Side-chain substitutions in a minibinder against molybdenum cofactor biosynthesis bifunctional protein

The target was molybdenum cofactor biosynthesis bifunctional protein.

Target sequence: MSQEQQAAVITVSDRSAAGHREDLSGPLAVQLLTDRGWRCRTAVVPDEVADIRAAVRAEVARGARLVVTSGGTGVSPRDVTPEAMDGLFDKELPGVADALRRRGESATAHALLSRGRAGTAGGAFVVNLPGSPGGVRDGIPLVAMLAEHVLDQLGGEDHA

Starting binder sequence: QRARITIATPEERREFKRDPKAFAARYRDKPGEVVIMGLPKDKDGNYRLVYVNAGKAYFGTVDKNGRQHIEEVPPEEAARR

Modelled complex:
């Protein structure tokens, strides 16, 4: 595990952005990543493409190597997190997104409705998770494990 | 509006145990700040978050079906875990 790597947890929620606090997704994600050696920053944005994209870019610019969004991945008209990723990824990793959906499938059929994406952007691993605590619980362990492999590849090789 | 979620340091956990009400009150005017005191698992393996927000303390659980339950508790009860 890379020591003291920075992660960002971005909550995508109109309600949370308006100052309403109603769920455990953010706190759970922070705790699970911190338990795995990540130093976490947090942000909350509304379900707006421009705000989501700007927040992800800002965290990458601040040195985040892992950026996790939580929320906005379903089929509601307000769910736009996958669309916010358009043009943002250097390389998309559809297998990661598929694995996350299947891991959640064992807990709830609603996991199959997630349109979350994953990829690399500006030296970071960026992953969309559902806005539910269950989605975060199921997703973060896999994301953290995969992040080590993704960041190894982004660093090139051990011969540096 | 900023949300800030942090993990309590060992010193902050000791302060919380010593005077839970005073610790929680530090955050009364910081509604966007959440300080996590712990994440024990219960006997069934469900996560149970213990945290402080906006002058109050909470137990939060996520059951095996992914459903959450959040219960406001007196800070003294939260300090006992």
């Amino acid at each position: 595990m890379s020591q003291e790597q920075q992660a960002a947890v971005i909550t995508v929620s109109d309600r949370s952005a308006a100052g309403h606090r109603e769920d455990l997704s953010g706190p759970l994600a922070v705790q699970l990543l911190t338990d795995r050696g990540w130093r976490c920053r947090t942000a909350v944005v509304p379900d707006e493409v421009a705000d989501i994209r700007a927040a992800v870019r800002a965290e990458v610019a601040r040195g985040a190597r892992l950026v996790v969004t939580s929320g906005g991945t379903g089929v509601s008209p307000r769910d736009v997190t996958p669309e916010a990723m358009d043009g943002l990824f250097d390389k998309e990793l559809p297998g990661v997104a598929d694995a996350l959906r299947r891991r959640g499938e064992s807990a709830t059929a609603h996991a199959l409705l997630s349109r979350g994406r994953a990829g690399t952007a500006g030296g970071a691993f960026v992953v969309n998770l559902p806005g539910s605590p269950g989605g975060v619980r199921d997703g973060i362990p896999l994301v953290a494990m995969l992040a080590e492999h993704v960041l190894d590849q982004l660093g090139g090789e051990d011969h540096a | 509006q900023r949300a800030r979620i942090t993990i309590a340091t060992p010193e902050e956990r000791r302060e919380f145990k010593r005077d839970p009400k005073a610790f929680a009150a530090r955050y009364r005017d910081k509604p966007g700040e959440v300080v996590i005191m712990g994440l024990p698992k219960d006997k069934d393996g469900n996560y149970r978050l213990v945290y402080v927000n906006a002058g109050k303390a909470y137990f939060g659980t996520v059951d095996k079906n992914g459903r959450q339950h959040i219960e406001e508790v007196p800070p003294e009860e939260a300090a006992r875990r």

All structures and outcomes described here were predicted by computation, and none was tested at the bench.

The first design, D63I, was judged likely to bind far less avidly than the starting binder, which served as the incumbent, the best design so far. The binder's Asp63, on strand 4, had made a backbone hydrogen bond with the target's Arg137. With isoleucine, the binder could not be placed reliably. Losing a negative charge near that arginine may have mattered.

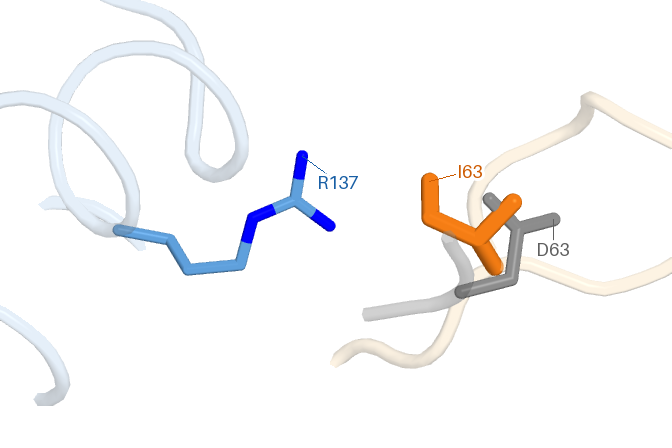
D63I laid onto the earlier pose beside target Arg137, with the old side chain gray, the new one orange and the target blue. The close-ups each come from a single predicted structure, whose polar contacts are dashed; only those that persist from model to model count as bonds in the text.

Against the incumbent, N65K was predicted to make a better binder. Asn65, in a binder loop, had only grazed the target's Arg137, and lysine found no lasting partner. The binder's Val62 gained packing on target Leu28, while its Ile36 lost target Gln31 and its Leu39 lost both. These contacts did not explain the gain. N65K was carried forward.

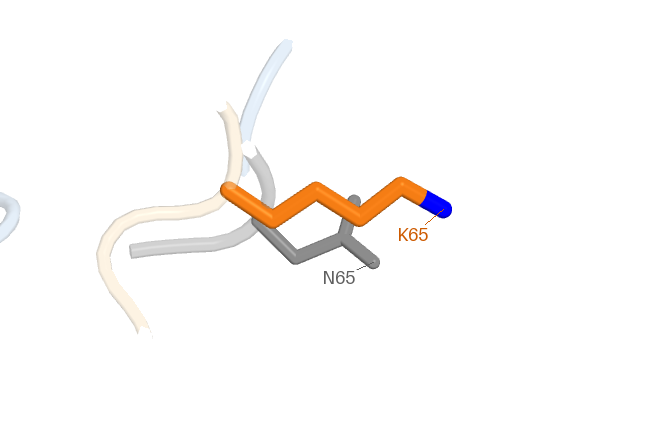
N65K, with no target residue near enough to be drawn.

Swapping in L49N and T61V was expected to leave a much weaker binder. Leu49, on binder strand 3, had rested against the target's Pro27 and Leu28, whereas the binder's Thr61 had only brushed target Leu24. The variant had no dependable placement. A polar amide on that nonpolar patch was the likelier cause, but neither substitution was tried alone.

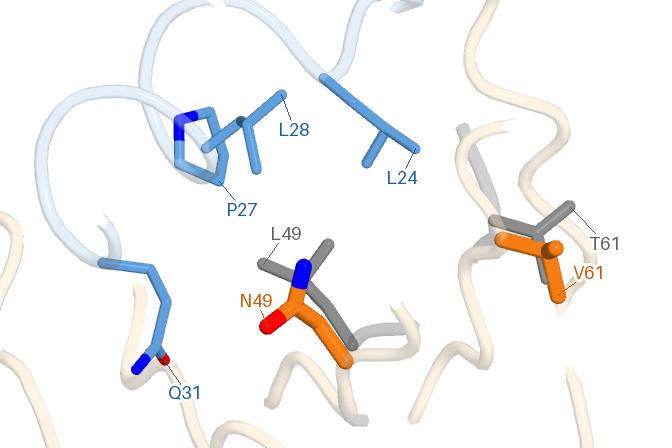
L49N and T61V laid onto the earlier pose, with target Leu24, Pro27, Leu28 and Gln31.

After Y47L and K64H, modelled binding deteriorated sharply. The binder's Tyr47, on strand 3, had spanned the target's Leu28, Leu32 and Arg137, but leucine reached only Arg137. Histidine at binder position 64 skimmed that arginine just as lysine had. The binder's Leu49 and Val62 also lost packing. The aromatic ring may have kept this region seated, although the histidine could have contributed to the loss.

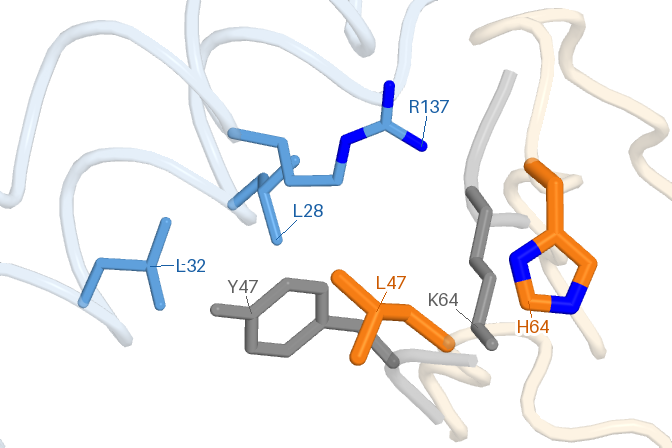
Y47L and K64H with target Leu28, Leu32 and Arg137.

The D63R variant lost a great deal of predicted affinity. Where the binder's Asp63 had made its backbone hydrogen bond with target Arg137, no trustworthy arrangement remained. Repulsion between the arginines was plausible, but uncharged isoleucine had also fared very badly, so removal of the aspartate was the simpler inference.

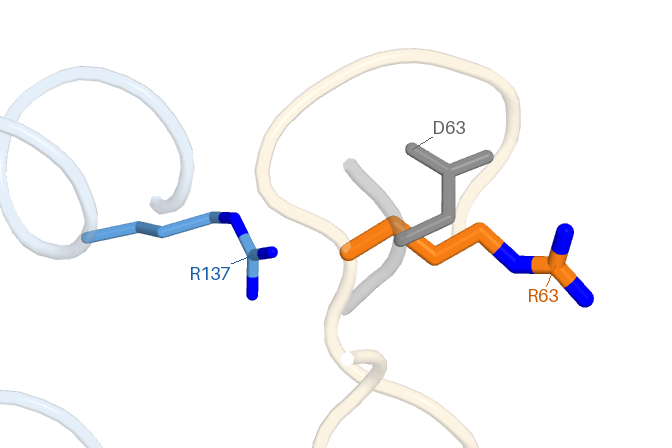
D63R laid onto the earlier pose beside target Arg137.

In the predictions, A3I with I70W appeared to compromise binding severely. The binder's loop residue Ala3 had made a backbone hydrogen bond with target Thr42 and touched Val44, while its Ile70, on strand 5, had leaned on target Leu24. The variant could not be positioned with any certainty, and this design alone could not say which larger side chain was responsible.

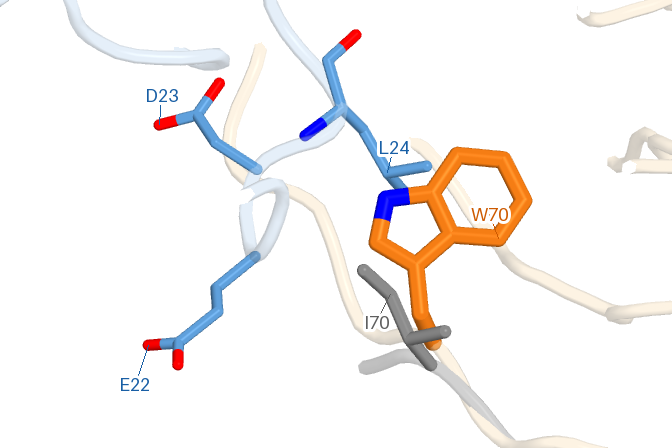
I70W laid onto the earlier pose, with target Glu22, Asp23 and Leu24.

The variant with A3I alone was predicted to bind about as well as the incumbent, and was not kept. Isoleucine preserved the bond with target Thr42 and the contact with Val44, and the binder's Lys64 gained a backbone hydrogen bond with target Arg137. Since A3I was tolerated, I70W was the probable cause of the preceding loss.

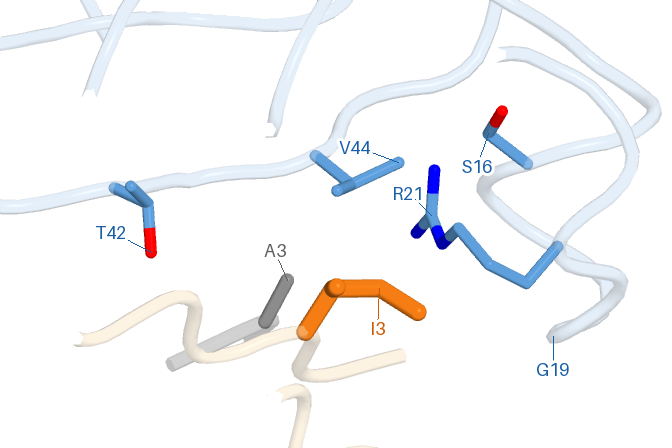
A3I with target Ser16, Gly19, Arg21, Thr42 and Val44.

Against the incumbent, I70S was predicted to make a far poorer binder. Without the binder's Ile70 lying against target Leu24, no convincing complex formed. Serine is small and polar while tryptophan is very bulky, so the two results suggested that this position suited a medium-sized aliphatic side chain.

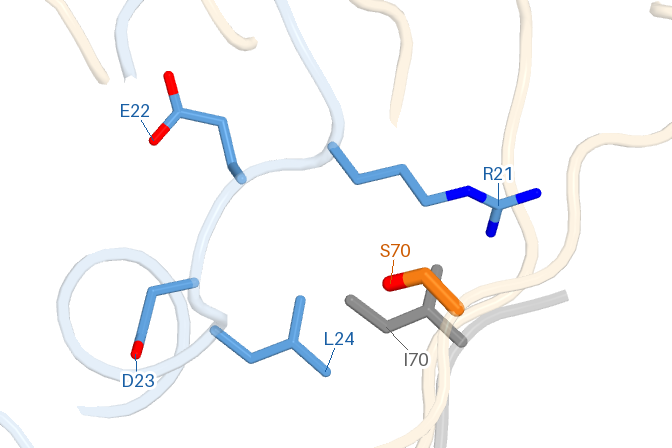
I70S with target Arg21, Glu22, Asp23 and Leu24.

Swapping in I5P and K64N was expected to weaken binding. Ile5, on binder strand 1, had covered the target's Gly26, Pro27, Val30 and Thr42. Proline kept only the packing and backbone hydrogen bond at Thr42, and the binder's Ala3 lost its own bond to that residue. The binder's Asn64 made a backbone hydrogen bond with target Arg137. Proline lacks an amide hydrogen and fits strands poorly, making it the likelier culprit, though it was not tested separately.

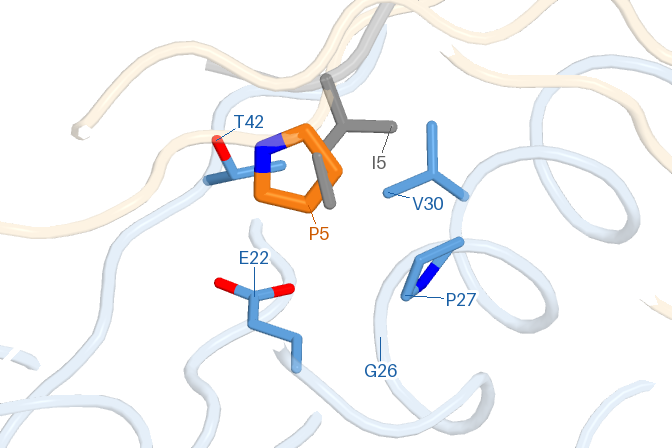
I5P with target Glu22, Gly26, Pro27, Val30 and Thr42.

Computed binding deteriorated after Q1Y. Gln1, at the binder's amino terminus, had made only glancing contact with the target's Ala17 and Val44. Tyrosine settled against target Val44 and Val45, but the binder's Leu49 lost target Leu28. New packing at the edge may have come at the expense of a more useful central contact.

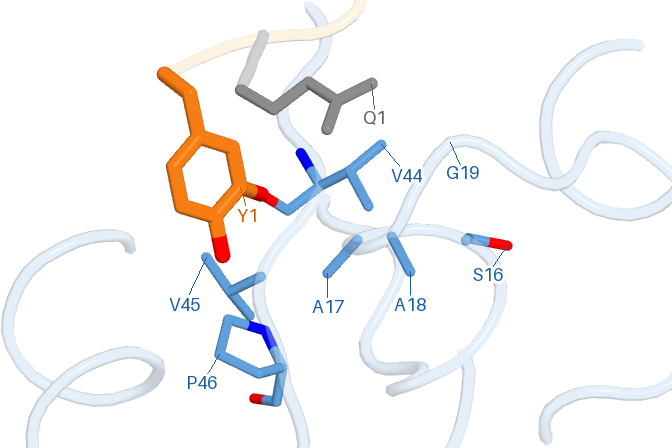
Q1Y with target residues including Ala17, Val44 and Val45.

The Q1M variant kept its predicted affinity. Methionine lay against the target's Ala17, which glutamine had scarcely reached, yet the incumbent stayed in place. Neither substitution at this position turned added contact into a benefit, perhaps because a chain end is too mobile to be a good anchor.

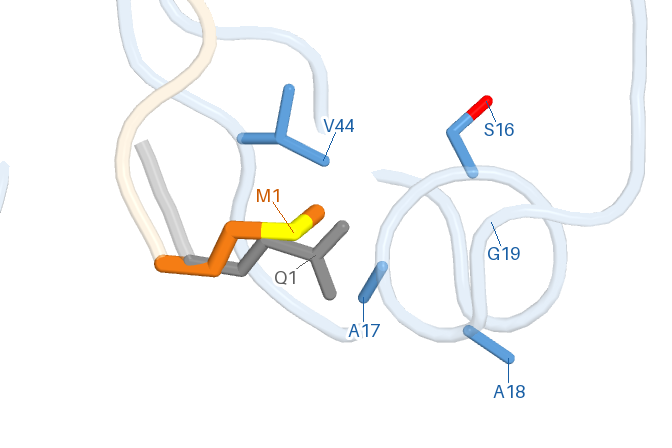
Q1M with target Ser16, Ala17, Ala18, Gly19 and Val44.

By computation, I7N with D63Y appeared to compromise binding. Ile7, on binder strand 1, had contacted Val30, Gln31 and Thr34 on a target helix, and asparagine retained only Thr34. The binder's Tyr63 kept the backbone hydrogen bond with target Arg137, and its Lys64 added another. That bond therefore did not strictly require aspartate, and the loss could not be assigned to either substitution.

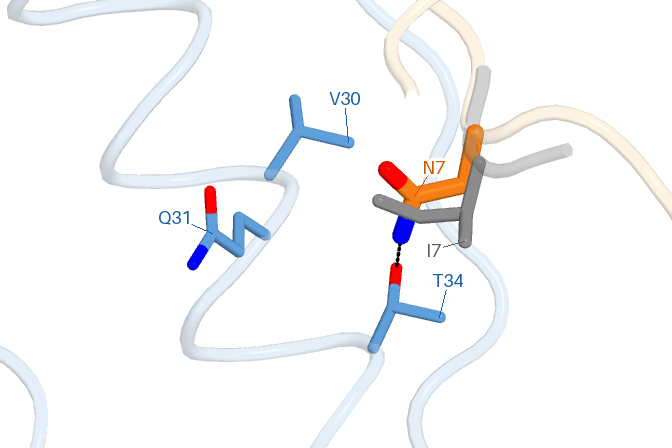
I7N with target Val30, Gln31 and Thr34.

The D63W variant was predicted to bind far less avidly than the incumbent. The binder's Asp63 had been bonded through the backbone to target Arg137, whereas tryptophan left the binding mode uncertain. Branched, basic and aromatic replacements had now all appeared in poorer designs, suggesting that the aspartate's charge or its effect on local backbone shape was valuable.

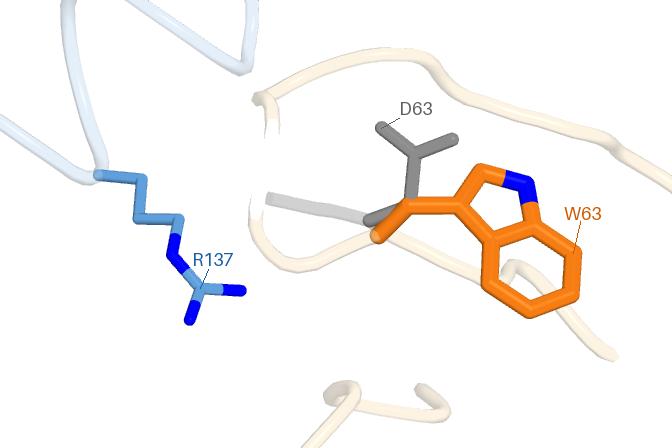
D63W beside target Arg137.

Against the incumbent, I7A was predicted to give a better binder. Alanine held on to target Thr34 but gave up isoleucine's packing on Val30 and Gln31. Meanwhile the binder's Ile36 regained target Gln31, and its Lys64 formed a backbone hydrogen bond with target Arg137. Removing the branched side chain may have let neighbouring parts of the binder settle better. I7A joined N65K in the incumbent.

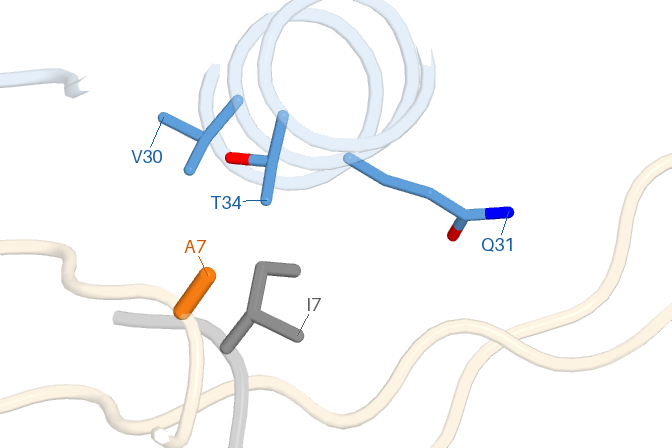
I7A with target Val30, Gln31 and Thr34.

Swapping in V34L and Y51L was expected to leave a stronger binder. On binder strand 2, Val34 had lacked a stable contact, and leucine just reached the target's Pro27. On strand 3, Tyr51 had touched target Leu24, and leucine covered both Leu24 and Pro27. The binder's Gly38 also gained a backbone hydrogen bond with target Gln31. The leucines plausibly fitted this nonpolar patch more closely, though their shares were unknown. Both were carried forward.

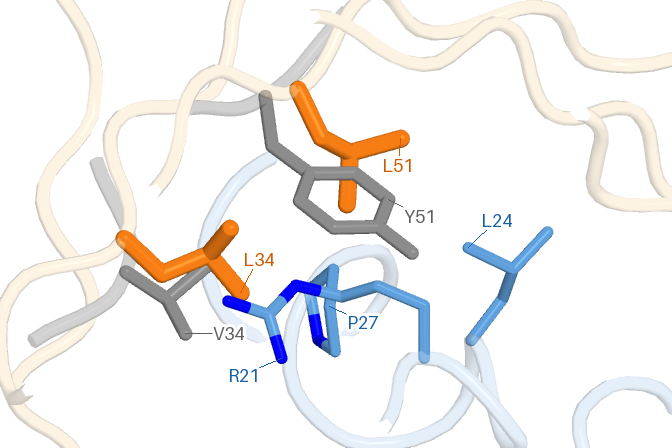
Y51L and V34L with target Arg21, Leu24 and Pro27.

After A3T and A7R, modelled binding remained comparable. The binder's Arg7 kept alanine's contact with target Thr34 and added a salt bridge to Asp35. Its Thr3, however, lost the backbone hydrogen bond with target Thr42, and its Leu49 slipped off target Leu28. Gains and losses may have cancelled, or both substitutions may have mattered little. Neither was kept.

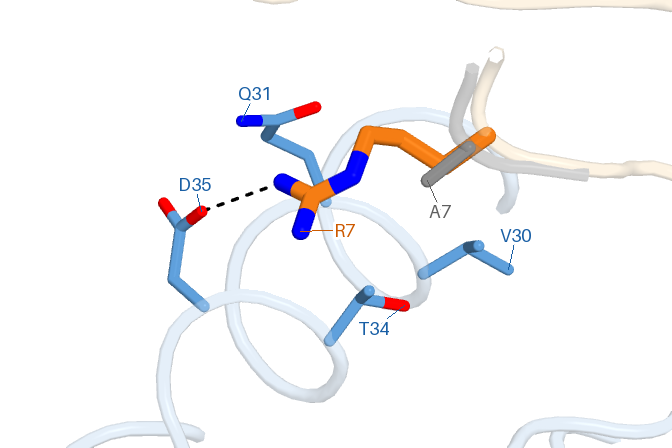
A7R with target Val30, Gln31, Thr34 and Asp35.

The variant with R2P and I36V gained predicted affinity. The binder's loop residue Arg2 had sat near the target's Arg41, and proline removed that pairing of like charges while lightly touching target Arg21 and Val44. On binder strand 2, Val36 kept isoleucine's contacts with target Pro27 and Gln31 but not Val30. Elsewhere the binder's Leu34 closed onto target Pro27, its Leu49 exchanged Pro27 for Leu24, and its Ile5 and Val62 shed some packing. Relief of repulsion was a reasonable explanation, but the substitutions were not separated. Both were kept.

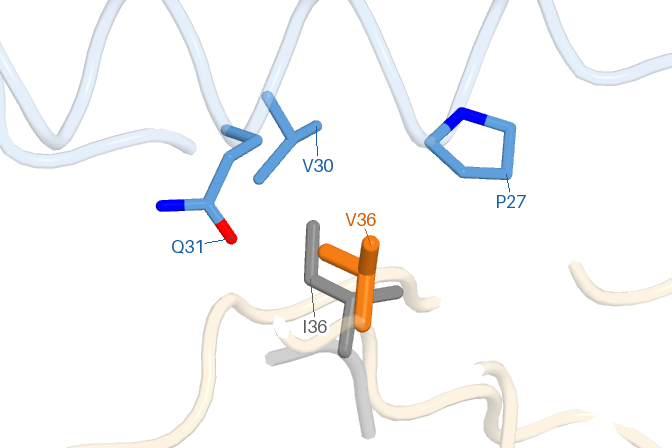
I36V with target Pro27, Val30 and Gln31.

That design was the best overall. It carried R2P, I7A, V34L, I36V, Y51L and N65K, had a confidently modelled interface, and was predicted to bind far better than the starting binder.

Final sequence: QPARITAATPEERREFKRDPKAFAARYRDKPGELVVMGLPKDKDGNYRLVLVNAGKAYFGTVDKKGRQHIEEVPPEEAARR

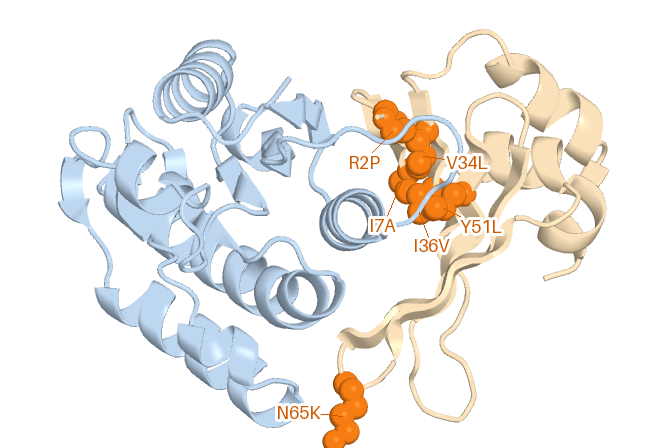
The whole final complex, with the target pale blue, the binder pale orange and the side chains that differ from the start as orange spheres.

The predictions favored a binder that covered the target's nonpolar Leu24, Pro27, Leu28 and Val30 with medium-sized aliphatic side chains, supplied here by Ile5, Leu34, Val36, Leu49, Leu51, Val62 and Ile70. The binder's aromatic Tyr47 extended that cover to target Leu32 and Arg137. Backbone hydrogen bonds framed the patch, joining binder Ala3 and Ile5 to target Thr42, binder Gly38 to target Gln31, and binder Asp63 and Lys64 to target Arg137. The binder's Gln68, never varied, bonded to the backbone of target Glu22 and Leu24.

Within the binder, the predictions also favored aspartate at 63, lysine over asparagine at 65, alanine over isoleucine at 7 and, tentatively, no positive charge at 2. They argued against a small polar or very bulky residue at 70 and, on the evidence of paired substitutions only, against asparagine at 49, proline at 5 and loss of the ring at 47. Extra packing from positions 1 and 3 brought no predicted benefit.